User: The target is a helix-turn-helix domain-containing protein, and the binder is a nanobody. Both chains are numbered sequentially.
Target sequence: MTTTDQARPFRLVLTVEEAADRLGIGRTLMYALVSAGEVESVRIGRLRRVPTDALDDYVLRLRTLGGAA
Starting binder: QVQLVESGGGLVQPGGSLRLSCAASGSSVKLGTVGWYRQAPGEQRESVASMVAFLPPKYADSVKGRFTISRDNAKNTVALQMNSLKPEDTAVYYCHAISFSGGRRNNYWGQGTQVTVSS

Modelled complex:
């Protein structure tokens, strides 16, 4: 197993487009998910960003029945 | 400060139907995943239905084809239509919702509504 991590830059927060790309979905759908309160976003000044762990949490909910933990 | 309030429970004969409602109030906080859980005496609380935004609902095997979850985002309400009820559906039913605030996932629960299926 190769564990080299210089192949991709790491970011703690993503643009909406980067978050959509990370999930393999369209930008319009990602905005809809954020607007509906399904995926977390934060603002840094005027910029909207999606934390990377918000995507992990979303994927977990796709894989399970219910969301209580 | 989201408050979930269930209604619509009661006593019904086997084969009957009930419609549960859940209203979210108190805050403009948006709700993501919503669902219904139930707990019978002496048993663990179990998920019976859930709805992730923009996706088809999911159901426990024991209720598929009989129960239907729905939501109305304009009214911030969630419903559970329960058809062909059986005695084993007897339980307290709880509304559940996830909300994100301050970068944190929050779980909200209603206080529950009793459903009793008996002759």
């Amino acid at each position: 197993m190769t564990t080299t991590d210089q192949a991709r830059p790491f970011r703690l927060v993503l643009t909406v487009e980067e978050a959509a790309d990370r999930l393999g979905i369209g930008r319009t759908l990602m905005y809809a998910l954020v607007s509906a309160g399904e995926v977390e976003s934060v603002r840094i000044g005027r910029l909207r960003r999606v934390p990377t762990d918000a995507l992990d949490d979303y994927v977990l909910r796709l894989r399970t029945l219910g969301g209580a933990a | 400060q989201v408050q979930l309030v269930e209604s619509g429970g009661g006593l019904v004969q086997p084969g009957g139907s009930l419609r549960l409602s859940c209203a979210a109030s108190g805050s403009s906080v948006k709700l993501g995943t919503v669902g219904w859980y139930r707990q019978a005496p002496g048993e663990q609380r179990e998920s019976v239905a859930s709805m992730v935004a923009f996706l088809p609902p999911k159901y426990a095997d024991s209720v598929k084809g009989r129960f239907t979850i729905s939501r109305d985002n304009a009214k911030n309400t969630v419903a559970l239509q329960m058809n062909s009820l059986k005695p084993e559906d007897t339980a307290v039913y709880y509304c559940h919702a996830i909300s994100f605030s301050g970068g944190r996932r929050n779980n909200y629960w209603g206080q529950g509504t009793q459903v009793t299926v008996s002759s």
Structures and verdicts alike are computed: a model's own judgement of the interface, not a laboratory assay, decides whether a mutation counts as better or worse.
The first round is N107Y. Asn107 sits in the binder's CDR3 and only grazes the target's Gly67 and Ala68. What does tyrosine do there?

Reply: N107Y is predicted to weaken binding, so the starting design remains the running best. The model does not place Tyr107 confidently, so no new contacts can be claimed for it. Tyrosine is much bulkier than asparagine, and this spot may not accommodate the extra size.

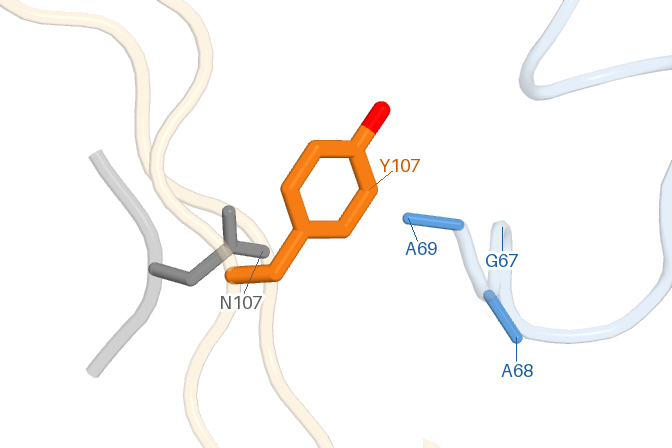
N107Y beside the target's Gly67, Ala68 and Ala69, with the old side chain gray, the new one orange and the target blue. Here and below, any dashes link polar atoms that lie close in one sampled model; the text counts only contacts that most of the models share.

User: Next is K30L, in CDR1. The binder's Lys30 hydrogen-bonds through its side chain to the backbone of the target's Ser35 and lies against Ala36. Can leucine replace it?

Reply: This mutation, too, is computed to be unfavorable, and Lys30 stays. Leu30 has no reliable placement in the model. A likely reason is that leucine's side chain cannot form a hydrogen bond, so the link to Ser35 has no replacement.

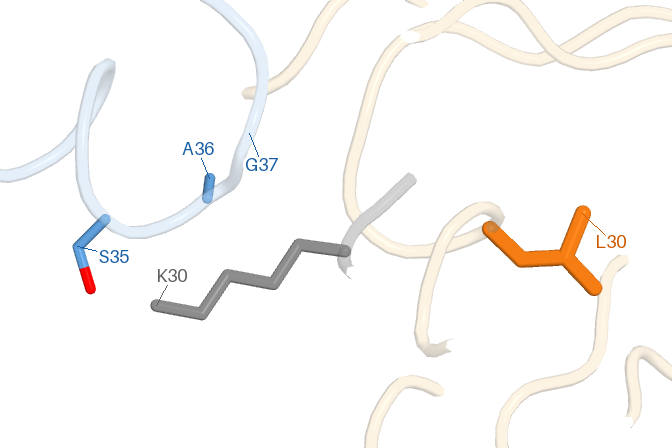
K30L laid onto the earlier design's pose, near the target's Ser35, Ala36 and Gly37.

User: Now two CDR3 mutations together: F100Y and G102R. Phe100 packs against the target's Glu38 and Glu40, while Gly102 has no lasting contact with the target. What is the combined effect?

Reply: Essentially none: the pair is predicted to leave binding unchanged, and neither mutation is kept. Tyr100 still packs on Glu38 and Glu40, adds Val39, and gains a side-chain hydrogen bond to Asp57 as well as a backbone-to-backbone one with Gly37. Arg102 finds no stable partner. Elsewhere, the binder's His96 and Trp109 lose their packing on Ala68, and Tyr37 trades a hydrogen bond to Ala68's backbone for one to Gly66's. Gains and losses may roughly cancel, though the pair cannot show what each mutation does alone.

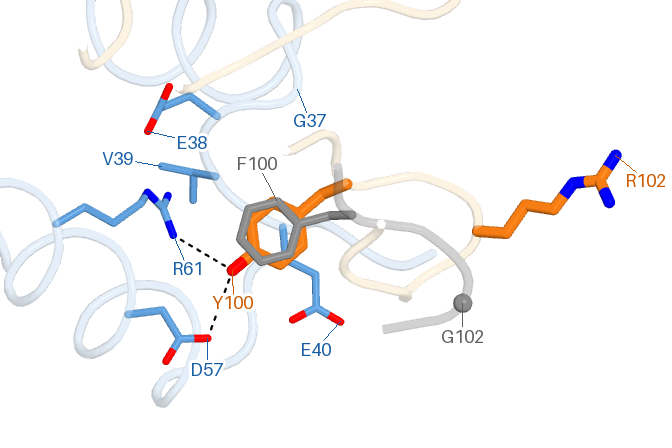
F100Y and G102R near the target's Gly37, Glu38, Val39, Glu40, Asp57 and Arg61.

User: The following round moves to CDR2 with V52M. Val52 packs on the target's Glu38. Does a longer side chain help?

Reply: V52M is predicted to strengthen binding by a large margin, and it joins the running best. Met52 keeps the contact with Glu38 and also packs on Tyr58, Arg61 and Leu62. Methionine is longer than valine and still nonpolar, which probably lets it cover more of this surface.

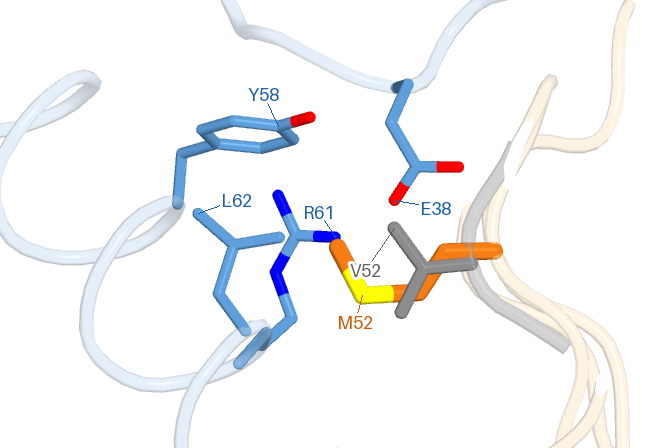
V52M against the target's Glu38, Tyr58, Arg61 and Leu62.

User: With Met52 in place, CDR1 receives K30R and G32P together. Lys30 now packs on the target's Ala36, and Gly32 lightly touches Ala36, Gly37 and Glu38. How does the pair fare?

Reply: Badly: together they are computed to be strongly unfavorable, and both are dropped. Arg30 still packs on Ala36, and Pro32 packs on Gly37 and Glu38. Yet Thr33's backbone hydrogen bond to Glu38 disappears, as do Tyr37's hydrogen bond to Gly67's backbone and Phe100's packing on Glu38. Proline restricts the backbone far more than glycine does, which could disturb this loop, but the round does not separate its effect from arginine's.

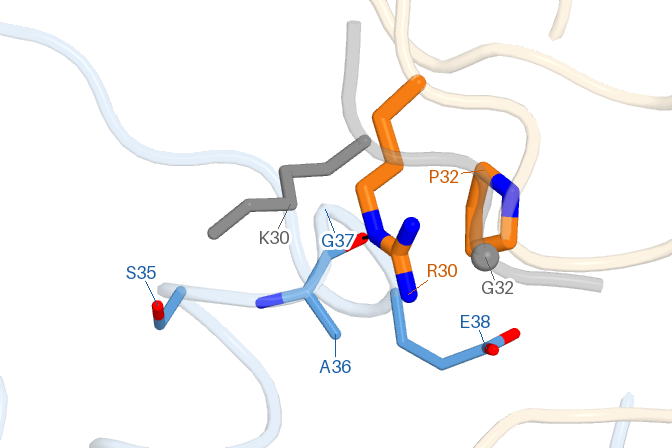
K30R and G32P near the target's Ser35, Ala36, Gly37 and Glu38.

User: Back to CDR2 for M52F. Met52 packs on the target's Glu38, Tyr58, Arg61 and Leu62. Would an aromatic ring do as well?

Reply: No. M52F is predicted to weaken binding greatly, so Met52 stays. The model gives Phe52 no dependable position. Phenylalanine is nonpolar too, so the problem is more likely its rigid, bulky ring than its polarity.

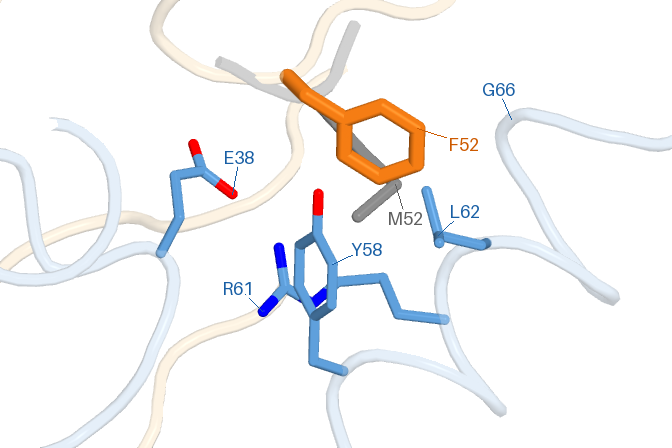
M52F near the target's Glu38, Tyr58, Arg61, Leu62 and Gly66.

User: The neighbouring mutation is A53S. Ala53 makes a backbone hydrogen bond to the target's Glu38 and packs on it. What does a hydroxyl group add?

Reply: It adds a side-chain hydrogen bond to Glu38, with the backbone bond and the packing both retained. Even so, A53S is computed to be unfavorable and is not adopted. Met52 loses its packing on Glu38, which may outweigh the gain, though the contacts alone do not settle the matter.

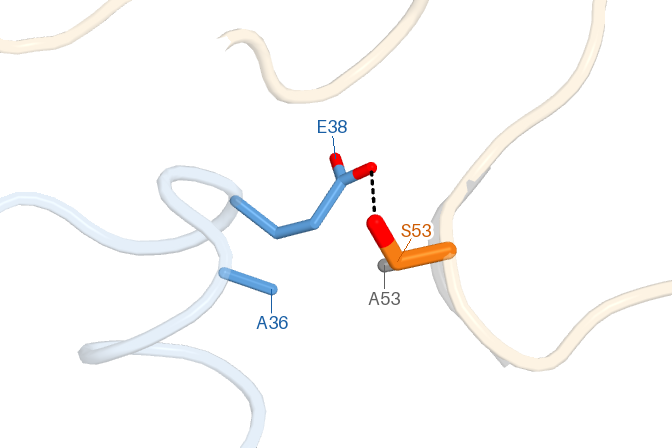
A53S near the target's Ala36 and Glu38.

User: Another CDR2 pair follows: M51L and L55V. Met51 has no steady contact with the target, and Leu55 only brushes Tyr58 and Leu62. Do these conservative swaps matter?

Reply: Together they are predicted to strengthen binding, and both enter the running best. Val55 now packs on Leu62, while Leu51 comes only marginally near Glu38. Other contacts are lost: Ser50's hydrogen bond to Gly66's backbone, Met52's packing on Glu38 and Phe54's packing on Ala36. The compact, nonpolar Val55 may suit Leu62 better, but the contact changes do not fully explain the gain, nor can it be assigned to either mutation.

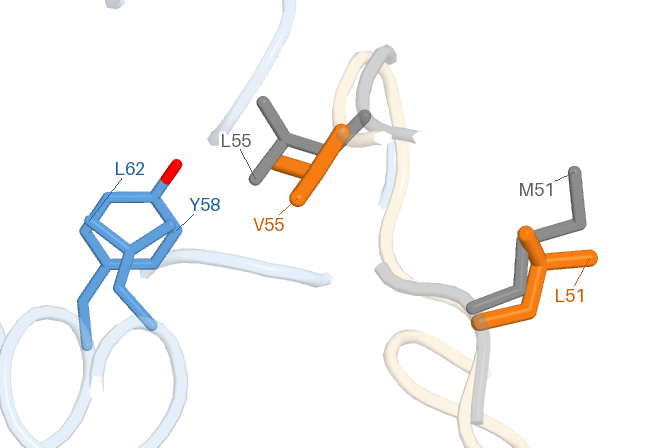
M51L and L55V near the target's Tyr58 and Leu62.

User: The next round combines T33L in CDR1 with F100P in CDR3. Thr33 makes a backbone hydrogen bond to the target's Glu38 and side-chain hydrogen bonds to Glu38 and Arg61. Phe100 packs on Gly37 and Glu40. What happens when both change?

Reply: The pair is computed to be strongly unfavorable, and the running best stands. The binder shifts on the target. Leu33 packs on Arg61, Thr64 and Leu65, and Pro100 on Gly37, Glu38 and Arg61, but the hydrogen bonds from Thr33 are gone, as is Ala53's backbone bond to Glu38. Leucine cannot supply the side-chain hydrogen bonds that threonine made, a plausible part of the loss, although F100P may contribute as well.

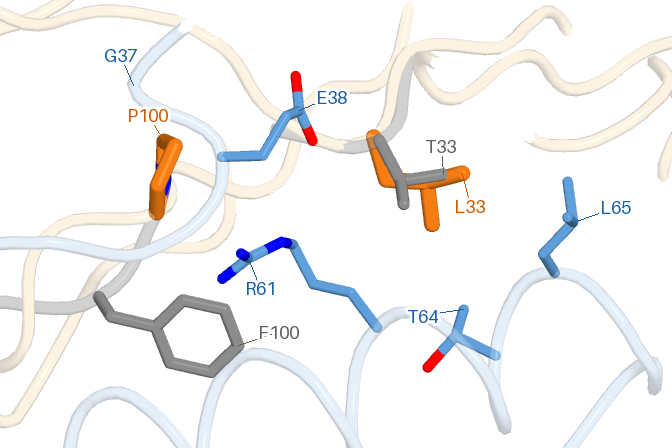
T33L and F100P, with the old binder laid onto the new pose, near the target's Gly37, Glu38, Arg61, Thr64 and Leu65.

User: Now G32F and F100K. Gly32 still grazes the target's Ala36, Gly37 and Glu38, and Phe100 packs on Gly37 and Glu40. Could a lysine find a partner here?

Reply: It does: Lys100 forms a salt bridge with Asp57 and packs on Gly37. Overall, though, the pair is predicted to weaken binding severely, and neither mutation is retained. Phe32 makes no lasting contact, Lys30 leaves Ala36, and Thr33 loses its backbone bond to Glu38 and its hydrogen bond to Arg61. Lys100 also lies close to Arg61, whose like charge may offset some of the benefit. The two effects cannot be separated.

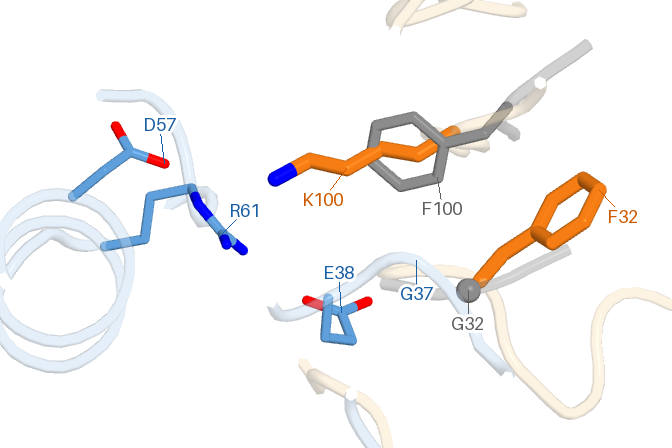
G32F and F100K, with the old binder laid onto the new pose, near the target's Gly37, Glu38, Asp57 and Arg61.

User: L31V is a smaller step in CDR1. Leu31 barely reaches the target's Ala36. Does trimming it change anything?

Reply: L31V is predicted to be neutral, so Leu31 remains. Val31 makes the same faint contact with Ala36. Both side chains are nonpolar and neither is much engaged, which fits the lack of effect.

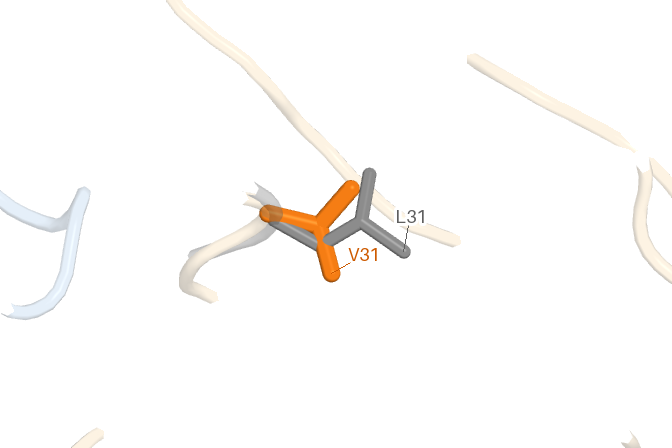
L31V, with no target residue close enough to be drawn.

User: Next comes Y59I, at the end of CDR2. Tyr59 makes only a passing contact with the target's Leu65. What if that ring is removed?

Reply: Y59I is computed to be favorable and becomes part of the running best. Ile59 itself has no steady contact, but its surroundings rearrange. Thr33 and Ser50 now pack on Leu65, and Ser50's side chain hydrogen-bonds to Leu65's backbone. In exchange, Ser47 leaves Leu65, and Lys58 gives up hydrogen bonds to the backbones of Arg61 and Leu62. Losing the bulky ring may let neighbours approach Leu65, but that is only a tentative reading of mixed changes.

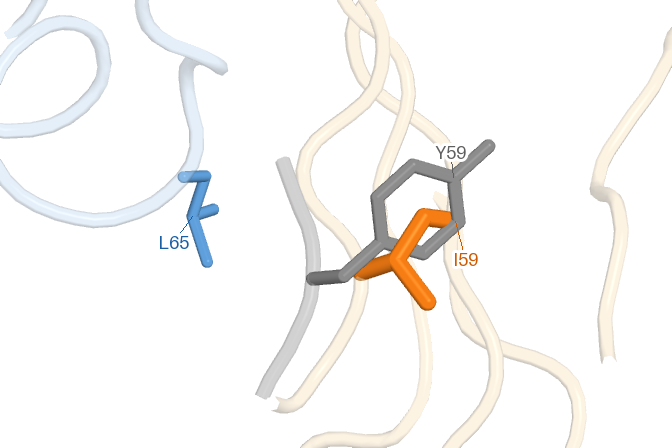
Y59I beside the target's Leu65.

User: M52F returns, this time with K30R. Lys30 packs on the target's Ala36, and Met52 now covers Glu38, Tyr58, Arg61, Leu62 and Leu65. Does the updated background change the result?

Reply: No, the pair is predicted to weaken binding heavily and is rejected. Neither Arg30 nor Phe52 is placed with confidence. The result agrees with the earlier round in which M52F alone does poorly, and the stiff ring is again a reasonable suspect. The share due to K30R remains unknown.

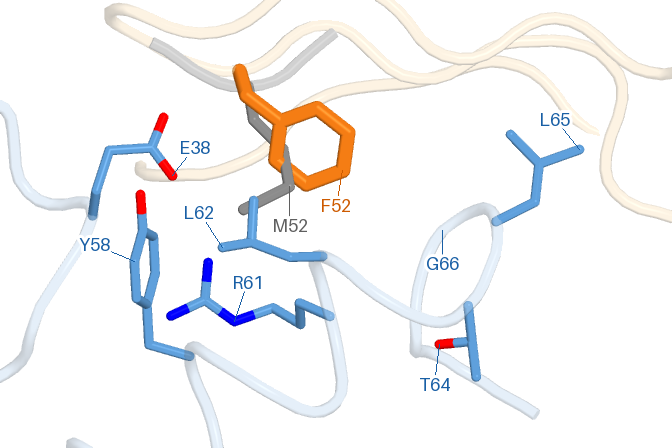
M52F from this double mutation, near the target's Glu38, Tyr58, Arg61, Leu62, Thr64, Leu65 and Gly66.

User: T33K now tests CDR1 on its own. Thr33 has its backbone hydrogen bond to the target's Glu38, side-chain hydrogen bonds to Glu38 and Arg61, and packing on Leu65. Might lysine pair with Glu38?

Reply: The model shows no trustworthy pairing, because Lys33 has no settled position. T33K is computed to be highly unfavorable, and Thr33 is kept. Lysine is longer than threonine and brings a positive charge near Arg61, a likely handicap despite the acidic Glu38 nearby.

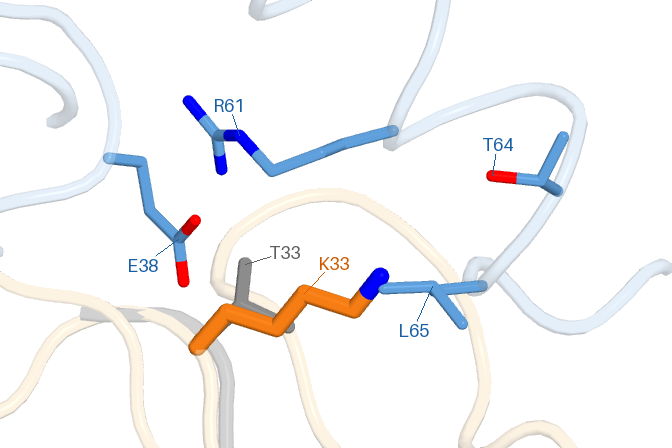
T33K laid onto the earlier design's pose, near the target's Glu38, Arg61, Thr64 and Leu65.

User: L31V comes up again, now with Ile59 present. Leu31 still only skims the target's Ala36. Is the answer different?

Reply: It is not: binding is again predicted to stay about level, and Leu31 is left in place. Val31 has the same weak contact, while Phe100 gains packing on Asp57. That extra contact brings no clear benefit.

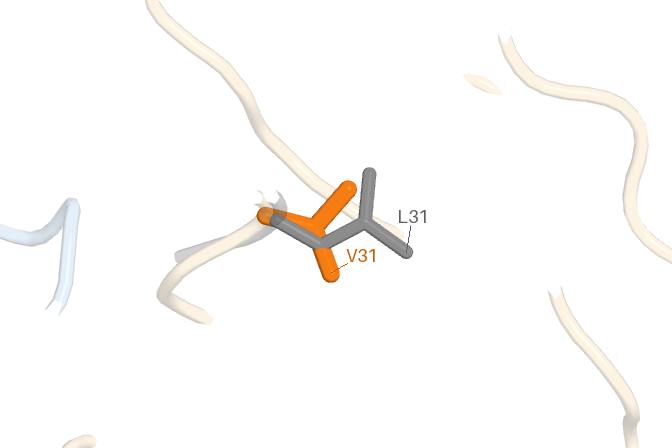
L31V in the later background, with no target residue close enough to be drawn.

User: N107D revisits the CDR3 position from the first round. Asn107 now has no stable contact with the target. Does a negative charge matter?

Reply: N107D makes no real difference in the predictions, and Asn107 stays. Asp107 has no steady contact either, so the new charge probably has little to act on.

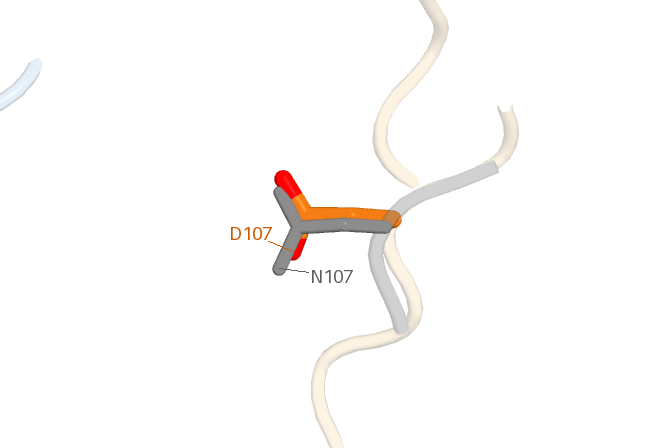
N107D, with no target residue close enough to be drawn.

User: Which design is best overall, and how does it compare with the start?

Reply: The best is the running best after Y59I, carrying M51L, V52M, L55V and Y59I. It is predicted to bind far more strongly than the starting design, and its modelled interface is confident.
Final binder: QVQLVESGGGLVQPGGSLRLSCAASGSSVKLGTVGWYRQAPGEQRESVASLMAFVPPKIADSVKGRFTISRDNAKNTVALQMNSLKPEDTAVYYCHAISFSGGRRNNYWGQGTQVTVSS

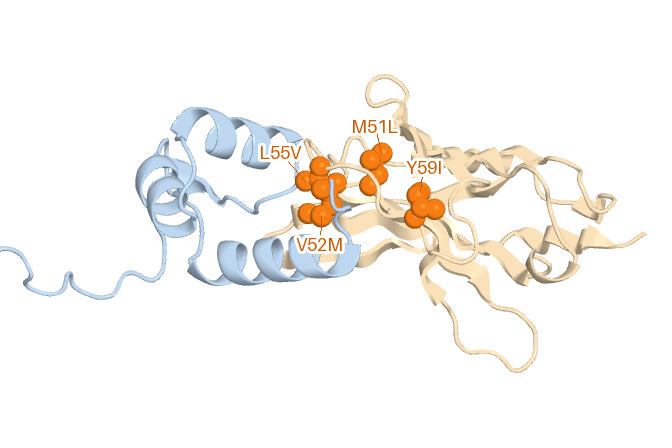
The whole final complex, with the target pale blue, the binder pale orange and the side chains that differ from the start shown as orange spheres.

User: So what does this target want from a binder?

Reply: The predictions favor a CDR2 that is nonpolar where it meets the target's helices. Position 52 is the clearest case: a long, flexible methionine covers Glu38, Tyr58, Arg61, Leu62 and Leu65, valine reaches less, and phenylalanine does poorly. Position 53 favors small alanine over serine. Val55 packs on Leu62 and Gly66, but its benefit was only seen together with M51L. At position 59, isoleucine is preferred to tyrosine even without touching the target. Phe54 packs on Leu29, Ala32 and Leu33, a greasy patch that suits an aromatic ring, though no mutation tests it.

In CDR1, the predictions favor threonine at 33, small and able to hydrogen-bond to Glu38 and Arg61. Lysine fares badly there, and leucine fails in a pair. Lys30 is preferred to leucine, while arginine appears only in failed pairs. Gly32 is best left alone, with the caveat that proline and phenylalanine were also tried only in pairs.

In CDR3, Arg105 forms a salt bridge with Asp57 and is worth keeping, although it is untested. Phe100 packs on Gly37, Glu40 and Arg61. Tyrosine seems tolerated there alongside G102R, while proline and lysine occur only in losing pairs.

What to avoid, then, is a rigid ring at 52, a lysine at 33 beside Arg61, and a bulky tyrosine at 107. A new hydrogen bond or salt bridge is no guarantee either: A53S and the pair containing F100K each gain one and are still predicted to bind less well.